# Mutating a minibinder against SoxY

The target is SoxY, a sulfur oxidation protein from Pseudomonadota: MAATQPALPELIARLTDGAVPVRGRITLEIPALVENGNSVDTRIVVECPMTEADHVRWIHLIAEKNPFPDMARFHLGPRSGRAEVATTLRLATSQKVTAVAALSTGSYLMSDADVVVTLSACIDGG

The starting design is a 63-residue minibinder: MVEYYIDGDHLKLYFPDVDTYVELNLEGAKFEIIEIEINGKAKRRIPAEFDPKTKTPKVRELQ

In silico complex, binder last:
């Protein structure tokens, strides 16, 4: 490999503009072991009232070993309903999956999980 | 073309260009555009709207 991917802390810092996210109030539901890396069921729930004063601005899902590590972005607002999203991810290999959420209060939340993949995903470059 | 399915207060979406499923909990939504981007490519704008009487999402034509 001629170039290295940014390490996970740098990826997170780019999203948070250097702020350190905290654990808690965010739950990442993802299986610890999957056979098919092309469709990994993932769910994120943030404890947040979703009001004008206190809502989730965005949620990002990151896997540092994927060719495009910032796999999914969800931009929410105070009138979006619940701070709960689910998606199917493609994981290139066994790796840590990280969820980062930005709150309207200026804070950032994070959670992560290690996922073992026995059949690697077909990942588009990009 | 985004395919969708309403399941209670959830809106389930399929993005065929990236072969990806997305599920949103729209309970209590008033009007909001939720923007979703998959792998830096499949950017979609989803109108989040919820009918409090039926307790189900309302879906306009999705893009």
């Amino acid at each position: 490999m001629a170039a290295t991917q940014p390490a996970l802390p740098e990826l997170i810092a780019r999203l948070t503009d250097g702020a350190v996210p905290v654990r808690g109030r965010i739950t990442l539901e993802i299986p610890a072991l999957v056979e098919n890396g092309n469709s990994v069921d993932t769910r994120i729930v943030v404890e947040c009232p979703m009001t004008e004063a206190d809502h989730v601005r965005w949620i990002h899902l990151i896997a540092e070993k994927n060719p495009f590590p910032d796999m999914a972005r969800f931009h929410l607002g105070p009138r979006s309903g619940r701070a709960e999203v689910a998606t199917t991810l493609r994981l290139a290999t066994s790796q840590k999956v990280t969820a980062v959420a930005a709150l309207s209060t200026g804070s950032y939340l994070m959670s992560d999980a290690d996922v073992v993949v026995t059949l690697s995903a077909c990942i588009d470059g990009g | 073309m985004v395919e969708y399915y309403i399941d209670g207060d959830h809106l389930k979406l399929y993005f065929p260009d990236v072969d990806t499923y997305v599920e949103l909990n729209l309970e209590g939504a008033k009007f909001e555009i939720i923007e979703i981007e998959i792998n830096g490519k499949a950017k979609r704008r989803i109108p989040a709207e919820f009918d409090p009487k039926t307790k189900t999402p309302k879906v306009r034509e999705l893009q």

The site comprises two target strands, Met71 to His75 and Glu84 to Thr88, the loop that joins them, and nearby loop residues such as Arg90. In the starting design, binder strand 3 pairs with the Glu84 strand through backbone hydrogen bonds, and binder strand 4 pairs with the Met71 strand. The binder loop between them lies against the target's Arg79, Ser80 and Arg82.

All structures and binding effects described here are computed, not measured. Each step mutates the baseline, meaning the best design so far, and is compared with it.

## Step 1: A29V/E35L

A29V/E35L is predicted to be strongly deleterious. In the starting binder, loop residue Ala29 rests on the target's Ser80, and Glu35 in strand 4 pairs with the backbone of the target's His75. The mutant docks differently, with Val29 grazing the target's Arg90 and Leu35 pairing with its Thr88. Neither mutation can be blamed alone, and both are dropped.

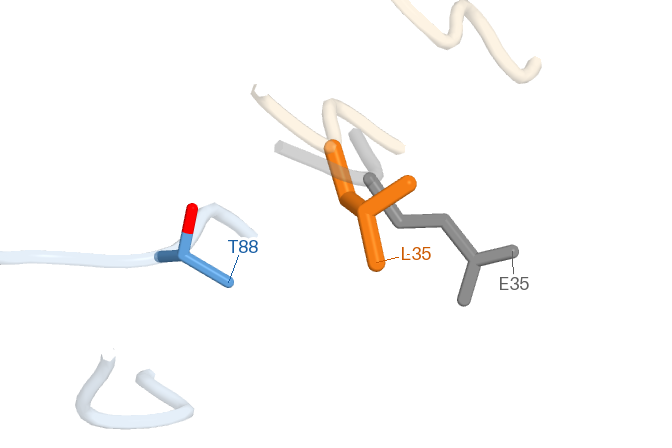
E35L beside target Thr88, with the old binder laid onto the new pose, the old side chain in gray, the new one in orange and the target in blue. Throughout, dashed lines are the polar contacts of just the one model drawn; some don't hold up in repeat predictions, and the text doesn't count them.

## Step 2: E32P/E37Q

The prediction for E32P/E37Q is strongly deleterious. Both mutations remove salt bridges from binder strand 4, where Glu32 engages the target's Arg79 and Glu37 its Arg73. In the changed pose, Pro32 has no stable contact and Gln37 pairs with the target's Ala86. Lost charge pairing may contribute, as may proline's poor fit in a strand.

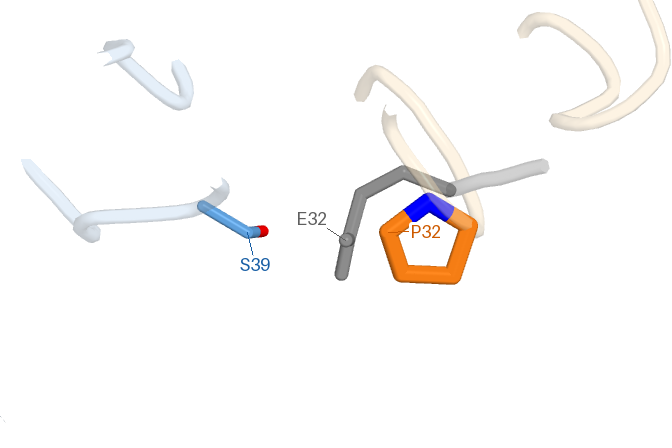
E32P and target Ser39, with the old binder laid onto the new pose.

## Step 3: E27Q/I36L/I38V

E27Q/I36L/I38V is predicted to be highly deleterious. The binder repositions, and its residue 27 trades a salt bridge with the target's Arg82 for contact with Phe68. Binder Leu36 still meets the target's Phe74, but Val38 only brushes Glu84, whereas Ile38 lies against Ala72. Even conservative substitutions, taken together, can change the modelled docking.

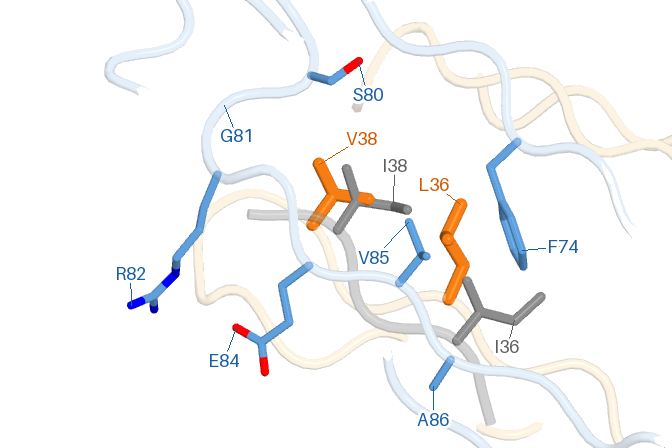
I36L/I38V with target Phe74, Glu84 and their neighbors, the old binder laid onto the new pose.

## Step 4: I38Y/G40W

A large deleterious effect is predicted for I38Y/G40W. In the baseline, binder Ile38 sits on the target's Ala72, and Gly40 in the following loop skims its Phe68. The mutant cannot be placed reliably. The aromatic rings may crowd this end of the interface, or the loop may need glycine's flexibility.

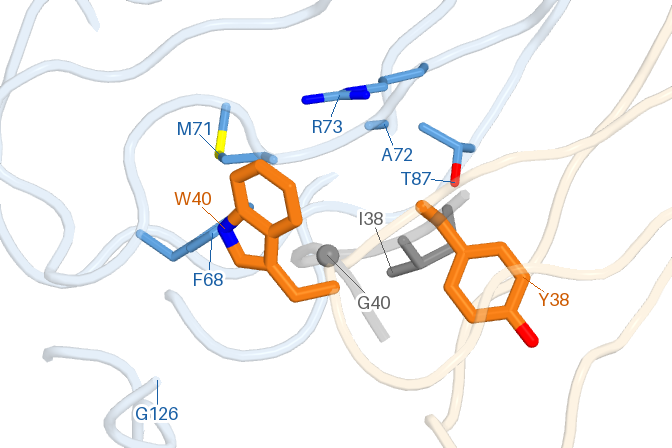
I38Y/G40W laid onto the baseline pose, near target Phe68, Met71 and Ala72.

## Step 5: Y21W/K30S/E32H

Y21W/K30S/E32H is predicted to be deleterious. Binder Tyr21 normally pairs with the target's Thr88, while Lys30 and Glu32 hold its Arg79. In the new arrangement, Trp21 pairs with the target's His75, Ser30 only grazes its Asn38 and Arg90, and His32 has no lasting partner. Altering strand 3 and the grip on the target loop together may let another strand pairing compete.

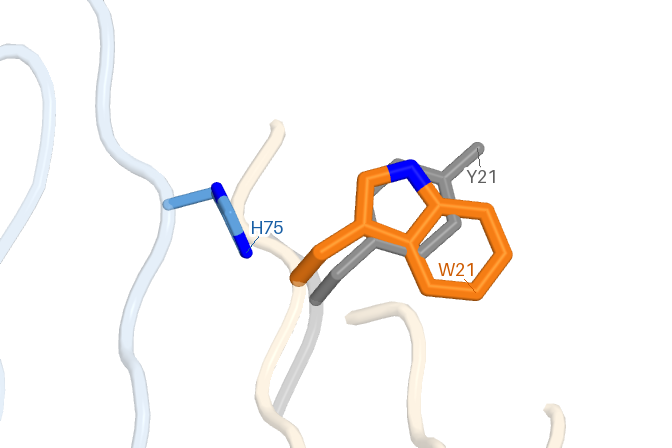
Y21W and target His75, with the old binder laid onto the new pose.

## Step 6: E32Y/K41H

E32Y/K41H is expected to be strongly deleterious. Binder Tyr32 keeps contact with the target's Ser80 but gives up Gly77 and Arg79, salt bridge included. Binder Ile34 also loses the target's Leu76 and Ser80, which suggests that the ring disturbs the fit against this loop. In strand 5, His41 lacks the faint contact that Lys41 has with the target's Asp124 and Gly125.

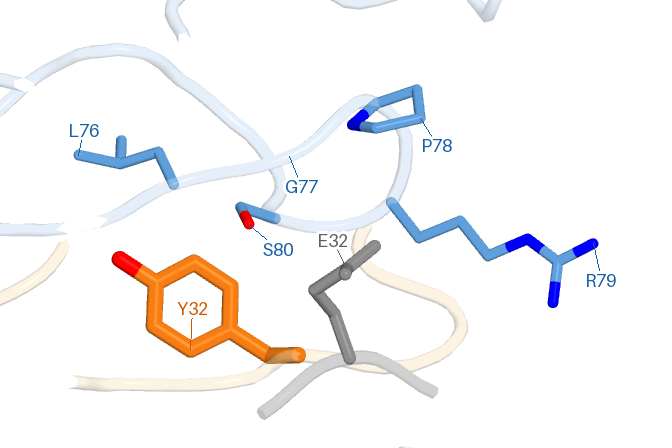
E32Y beside the target loop from Leu76 to Ser80.

## Step 7: E23P/I34F/A48G

E23P/I34F/A48G is predicted to be severely deleterious, and no dependable pose emerges. Binder Glu23 pairs with the backbone of the target's Ala86, a role that suits proline poorly because it has no amide hydrogen. The other mutations enlarge Ile34, which fits against the target's Leu76 and Ser80, and trim Ala48, which hardly reaches Ser80. Any of them could contribute.

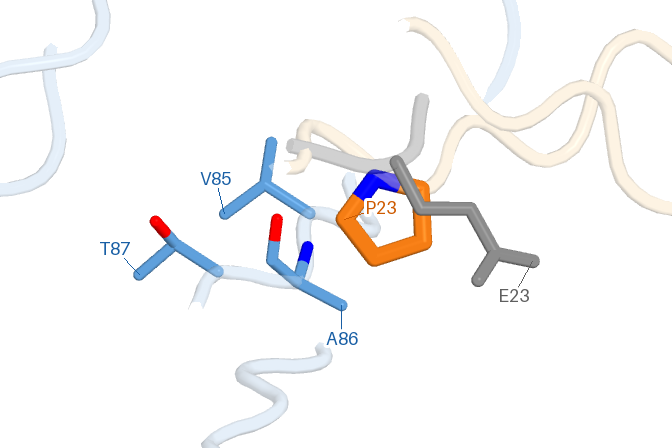
E23P laid onto the baseline pose, opposite target Val85, Ala86 and Thr87.

## Step 8: D19E/I34G

For D19E/I34G, the predicted effect is strongly deleterious. Binder Asp19 forms a salt bridge with the target's Arg90, and Ile34 covers its Leu76 and Ser80. The mutant's placement is uncertain. Glutamate preserves the charge while glycine removes a whole hydrophobic side chain, so I34G is the likelier cause, although it is not tested alone.

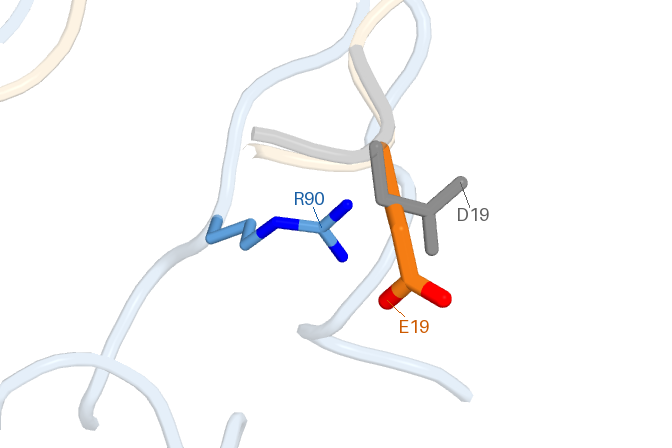
D19E beside target Arg90.

## Step 9: V18W/I38W

V18W/I38W is predicted to be highly deleterious. Binder Val18 makes a backbone hydrogen bond to the target's Arg90, and Ile38 contacts its Ala72. With tryptophan at both positions, the complex has no trustworthy geometry. As in step 4, excess bulk at position 38 is one possible reason.

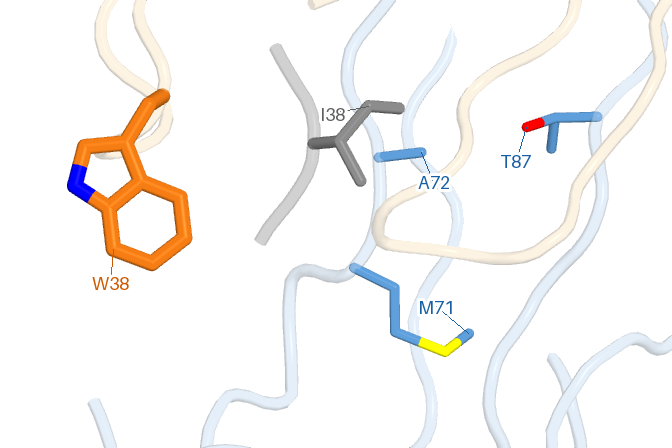
I38W laid onto the baseline pose, near target Met71, Ala72 and Thr87.

## Step 10: Y21I/E32Y

Y21I/E32Y is computed to be deleterious. The binder docks another way, with residue 21 moving from the target's Thr88 to His75, and residue 32 leaving the Arg79 loop for the target's Asn38 and Ser39. Step 5 changes both positions too and sends residue 21 to the same partner, so one or both may help select the pose.

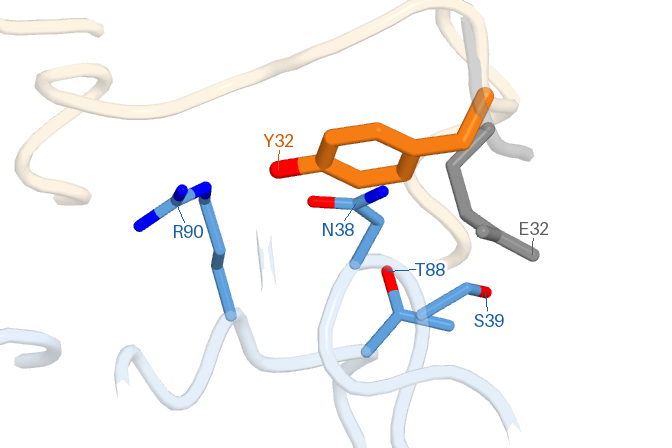
E32Y with target Asn38, Ser39, Thr88 and Arg90, the old binder laid onto the new pose.

## Step 11: V22Y/E35T

V22Y/E35T is predicted to be strongly deleterious, leaving the starting design as the baseline. Binder Val22 lightly touches the target's Phe74, Ala86 and Thr87, and Glu35 pairs with its His75. The mutant yields no reliable pose, perhaps because tyrosine is too large for the space between the target strands.

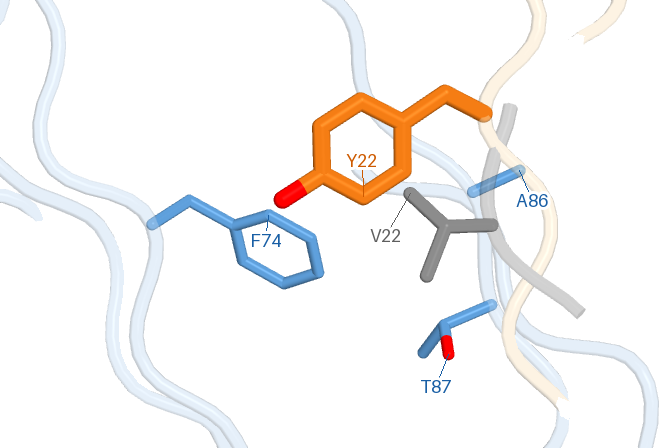
V22Y laid onto the baseline pose, among target Phe74, Ala86 and Thr87.

## Step 12: E27K/A29V

E27K/A29V is predicted to be beneficial and becomes the baseline. Binder residue 27 loses its salt bridge with the target's Arg82, but Lys27 lies against that arginine and pairs with its backbone, despite the like charges. Val29 rests on the target's Ser80, as alanine does. A closer loop fit may outweigh the repulsion, though the step does not separate the two mutations.

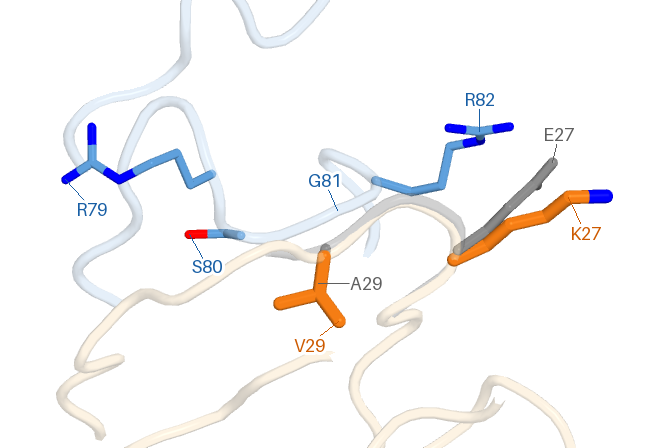
E27K/A29V beside target Arg79, Ser80, Gly81 and Arg82.

## Step 13: Y21H/E32D/E35L

Against the new baseline, Y21H/E32D/E35L is predicted to be deleterious. Binder His21 keeps its backbone bonds but no longer packs against the target's Thr88. The shorter Asp32 hydrogen-bonds to the target's Ser80 instead of bridging to Arg79, while Leu35 preserves the contacts with His75. Binder Lys27 and Phe31 also lose backbone bonds to the target's Arg82 and Arg79, respectively, so several small losses may add up.

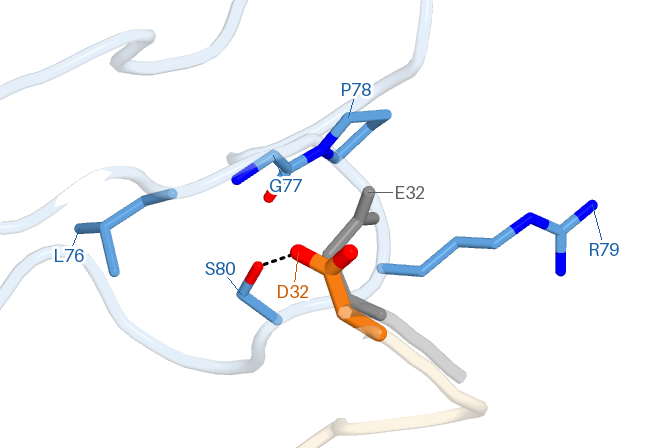
E32D beside the target loop from Leu76 to Ser80.

## Step 14: T20I/E23T/E35L

A strongly deleterious outcome is predicted for T20I/E23T/E35L, and the mutant cannot be docked with confidence. Isoleucine lacks the hydroxyl with which binder Thr20 hydrogen-bonds to the target's Arg90. Binder Glu23 and Glu35 bond to the target's Ala86 and His75 through the backbone, which their replacements could also do. Suspicion therefore falls on T20I.

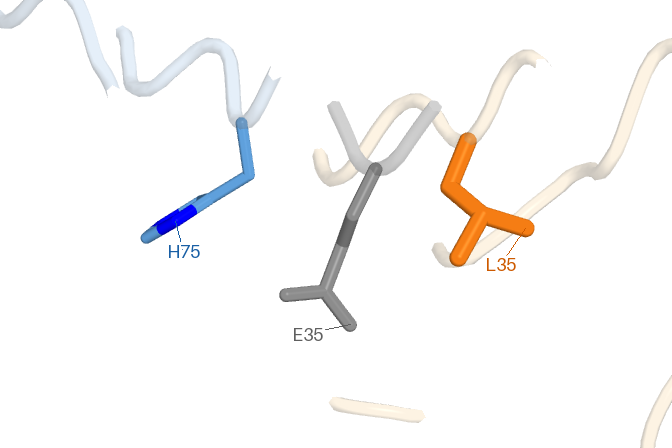
E35L laid onto the baseline pose, beside target His75.

## Step 15: F31R/E32D/A48V

F31R/E32D/A48V is predicted to be beneficial, and all three mutations join the baseline. Binder Arg31 pairs backbone to backbone with the target's Arg79, where Phe31 already has a backbone hydrogen bond. Asp32 lies against the target's Arg79 and Ser80 without the former salt bridge, and residue 48 has no stable target contact before or after. Binder Val18 and Asp19 lose backbone bonds to the target's Arg90, as does Lys27 to Arg82. These contacts do not readily explain the gain.

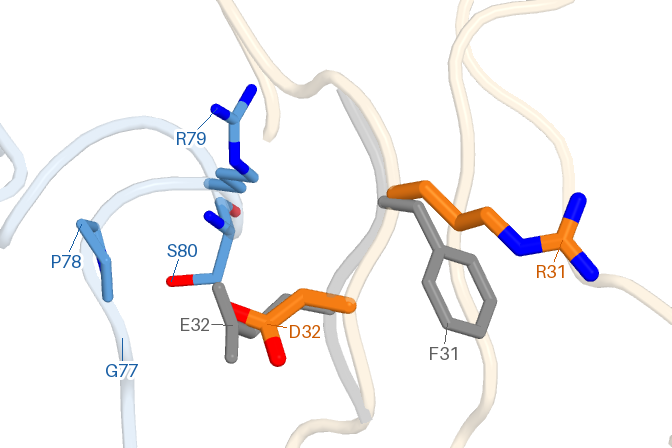
F31R/E32D beside target Gly77, Pro78, Arg79 and Ser80.

## Step 16: E23T/E35L

E23T/E35L is predicted to be neutral and is not carried forward. Binder Thr23 still pairs with the target's Ala86, and Leu35 still pairs with and leans on its His75. These positions seem to work mainly through the backbone. The result adds to the suspicion of T20I in step 14, although the baselines differ.

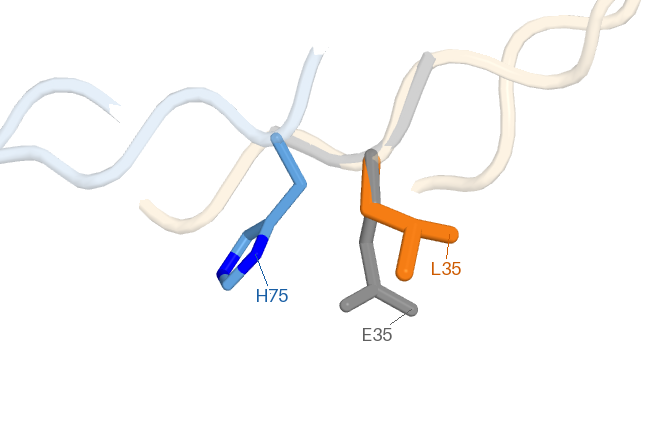
E35L beside target His75.

## Step 17: T20I/Y21H/E35L

T20I/Y21H/E35L is predicted to be strongly deleterious. The pose shifts and the binder strands exchange partners, so that His21 pairs with the target's His75 and Leu35 with its Thr88. Binder Thr20 only skims the target's Thr87 and Thr88, whereas Ile20 settles on its Leu76 and Ser80. Since step 16 tolerates Leu35, the strand 3 mutations are the likelier cause.

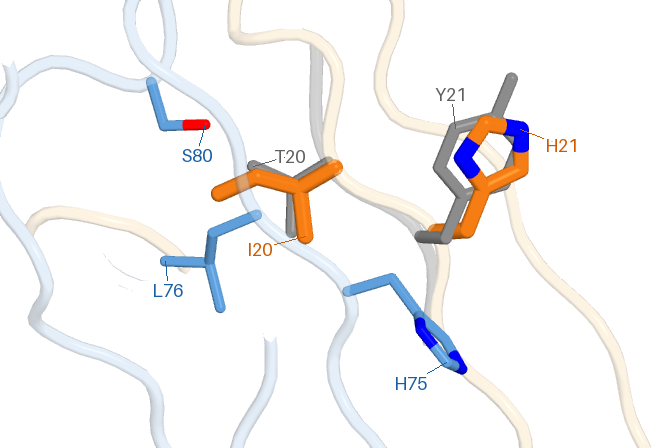
T20I/Y21H with target His75, Leu76 and Ser80, the old binder laid onto the new pose.

## Step 18: V29A/R31Y

The prediction for V29A/R31Y is strongly deleterious. Binder Ala29 still touches the target's Ser80, and Tyr31 has a backbone hydrogen bond to its Arg79, though no longer backbone to backbone. Binder Asp32 even gains hydrogen bonds to both residues. The contacts do not account for so large a loss, but the result favors keeping Val29 and Arg31 together.

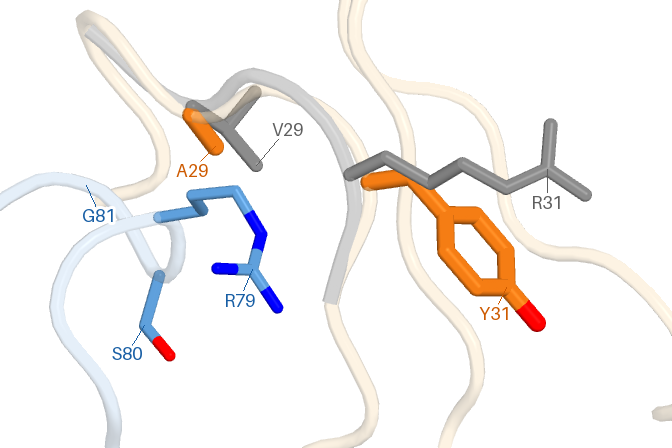
V29A/R31Y beside target Arg79, Ser80 and Gly81.

## The resulting design: E27K/A29V/F31R/E32D/A48V

The best design combines the mutations of steps 12 and 15: MVEYYIDGDHLKLYFPDVDTYVELNLKGVKRDIIEIEINGKAKRRIPVEFDPKTKTPKVRELQ

It is predicted to be far better than the start, and its interface is modelled with confidence.

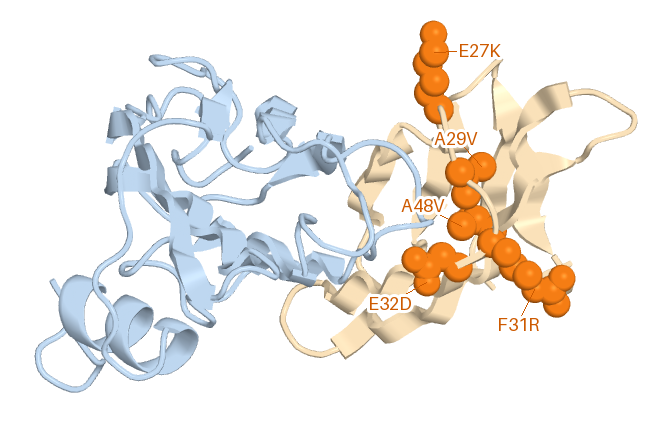
The whole final complex, with the target in pale blue, the binder in pale orange and the side chains that differ from the start as orange spheres.

## What SoxY wants from a binder

The predictions favor backbone pairing along both target strands. Binder Tyr21, Glu23 and Asn25 pair with the target's Thr88, Ala86 and Glu84, and binder Glu35, Glu37 and Asn39 with its His75, Arg73 and Met71. Positions 23 and 35 can accept threonine and leucine, while every variant that replaces Tyr21 fares worse. Aliphatic side chains at binder positions 22, 24, 34, 36 and 38 cover the target's Ala72, Phe74, Leu76 and Val85, and Glu37 offers a negative charge to its Arg73.

At the target loop from Arg79 to Arg82, fit appears to matter more than opposite charge. The favored binder combination is Lys27, Val29, Lys30, Arg31 and Asp32, and only designs with an acidic residue at position 32 do well.

The predictions argue against proline or glycine in the pairing strands, aromatic rings at binder positions 22, 32, 34 and 38, and isoleucine at position 20. Each warning rests on combined mutations, which often leave the modelled binder docked differently or without a dependable pose.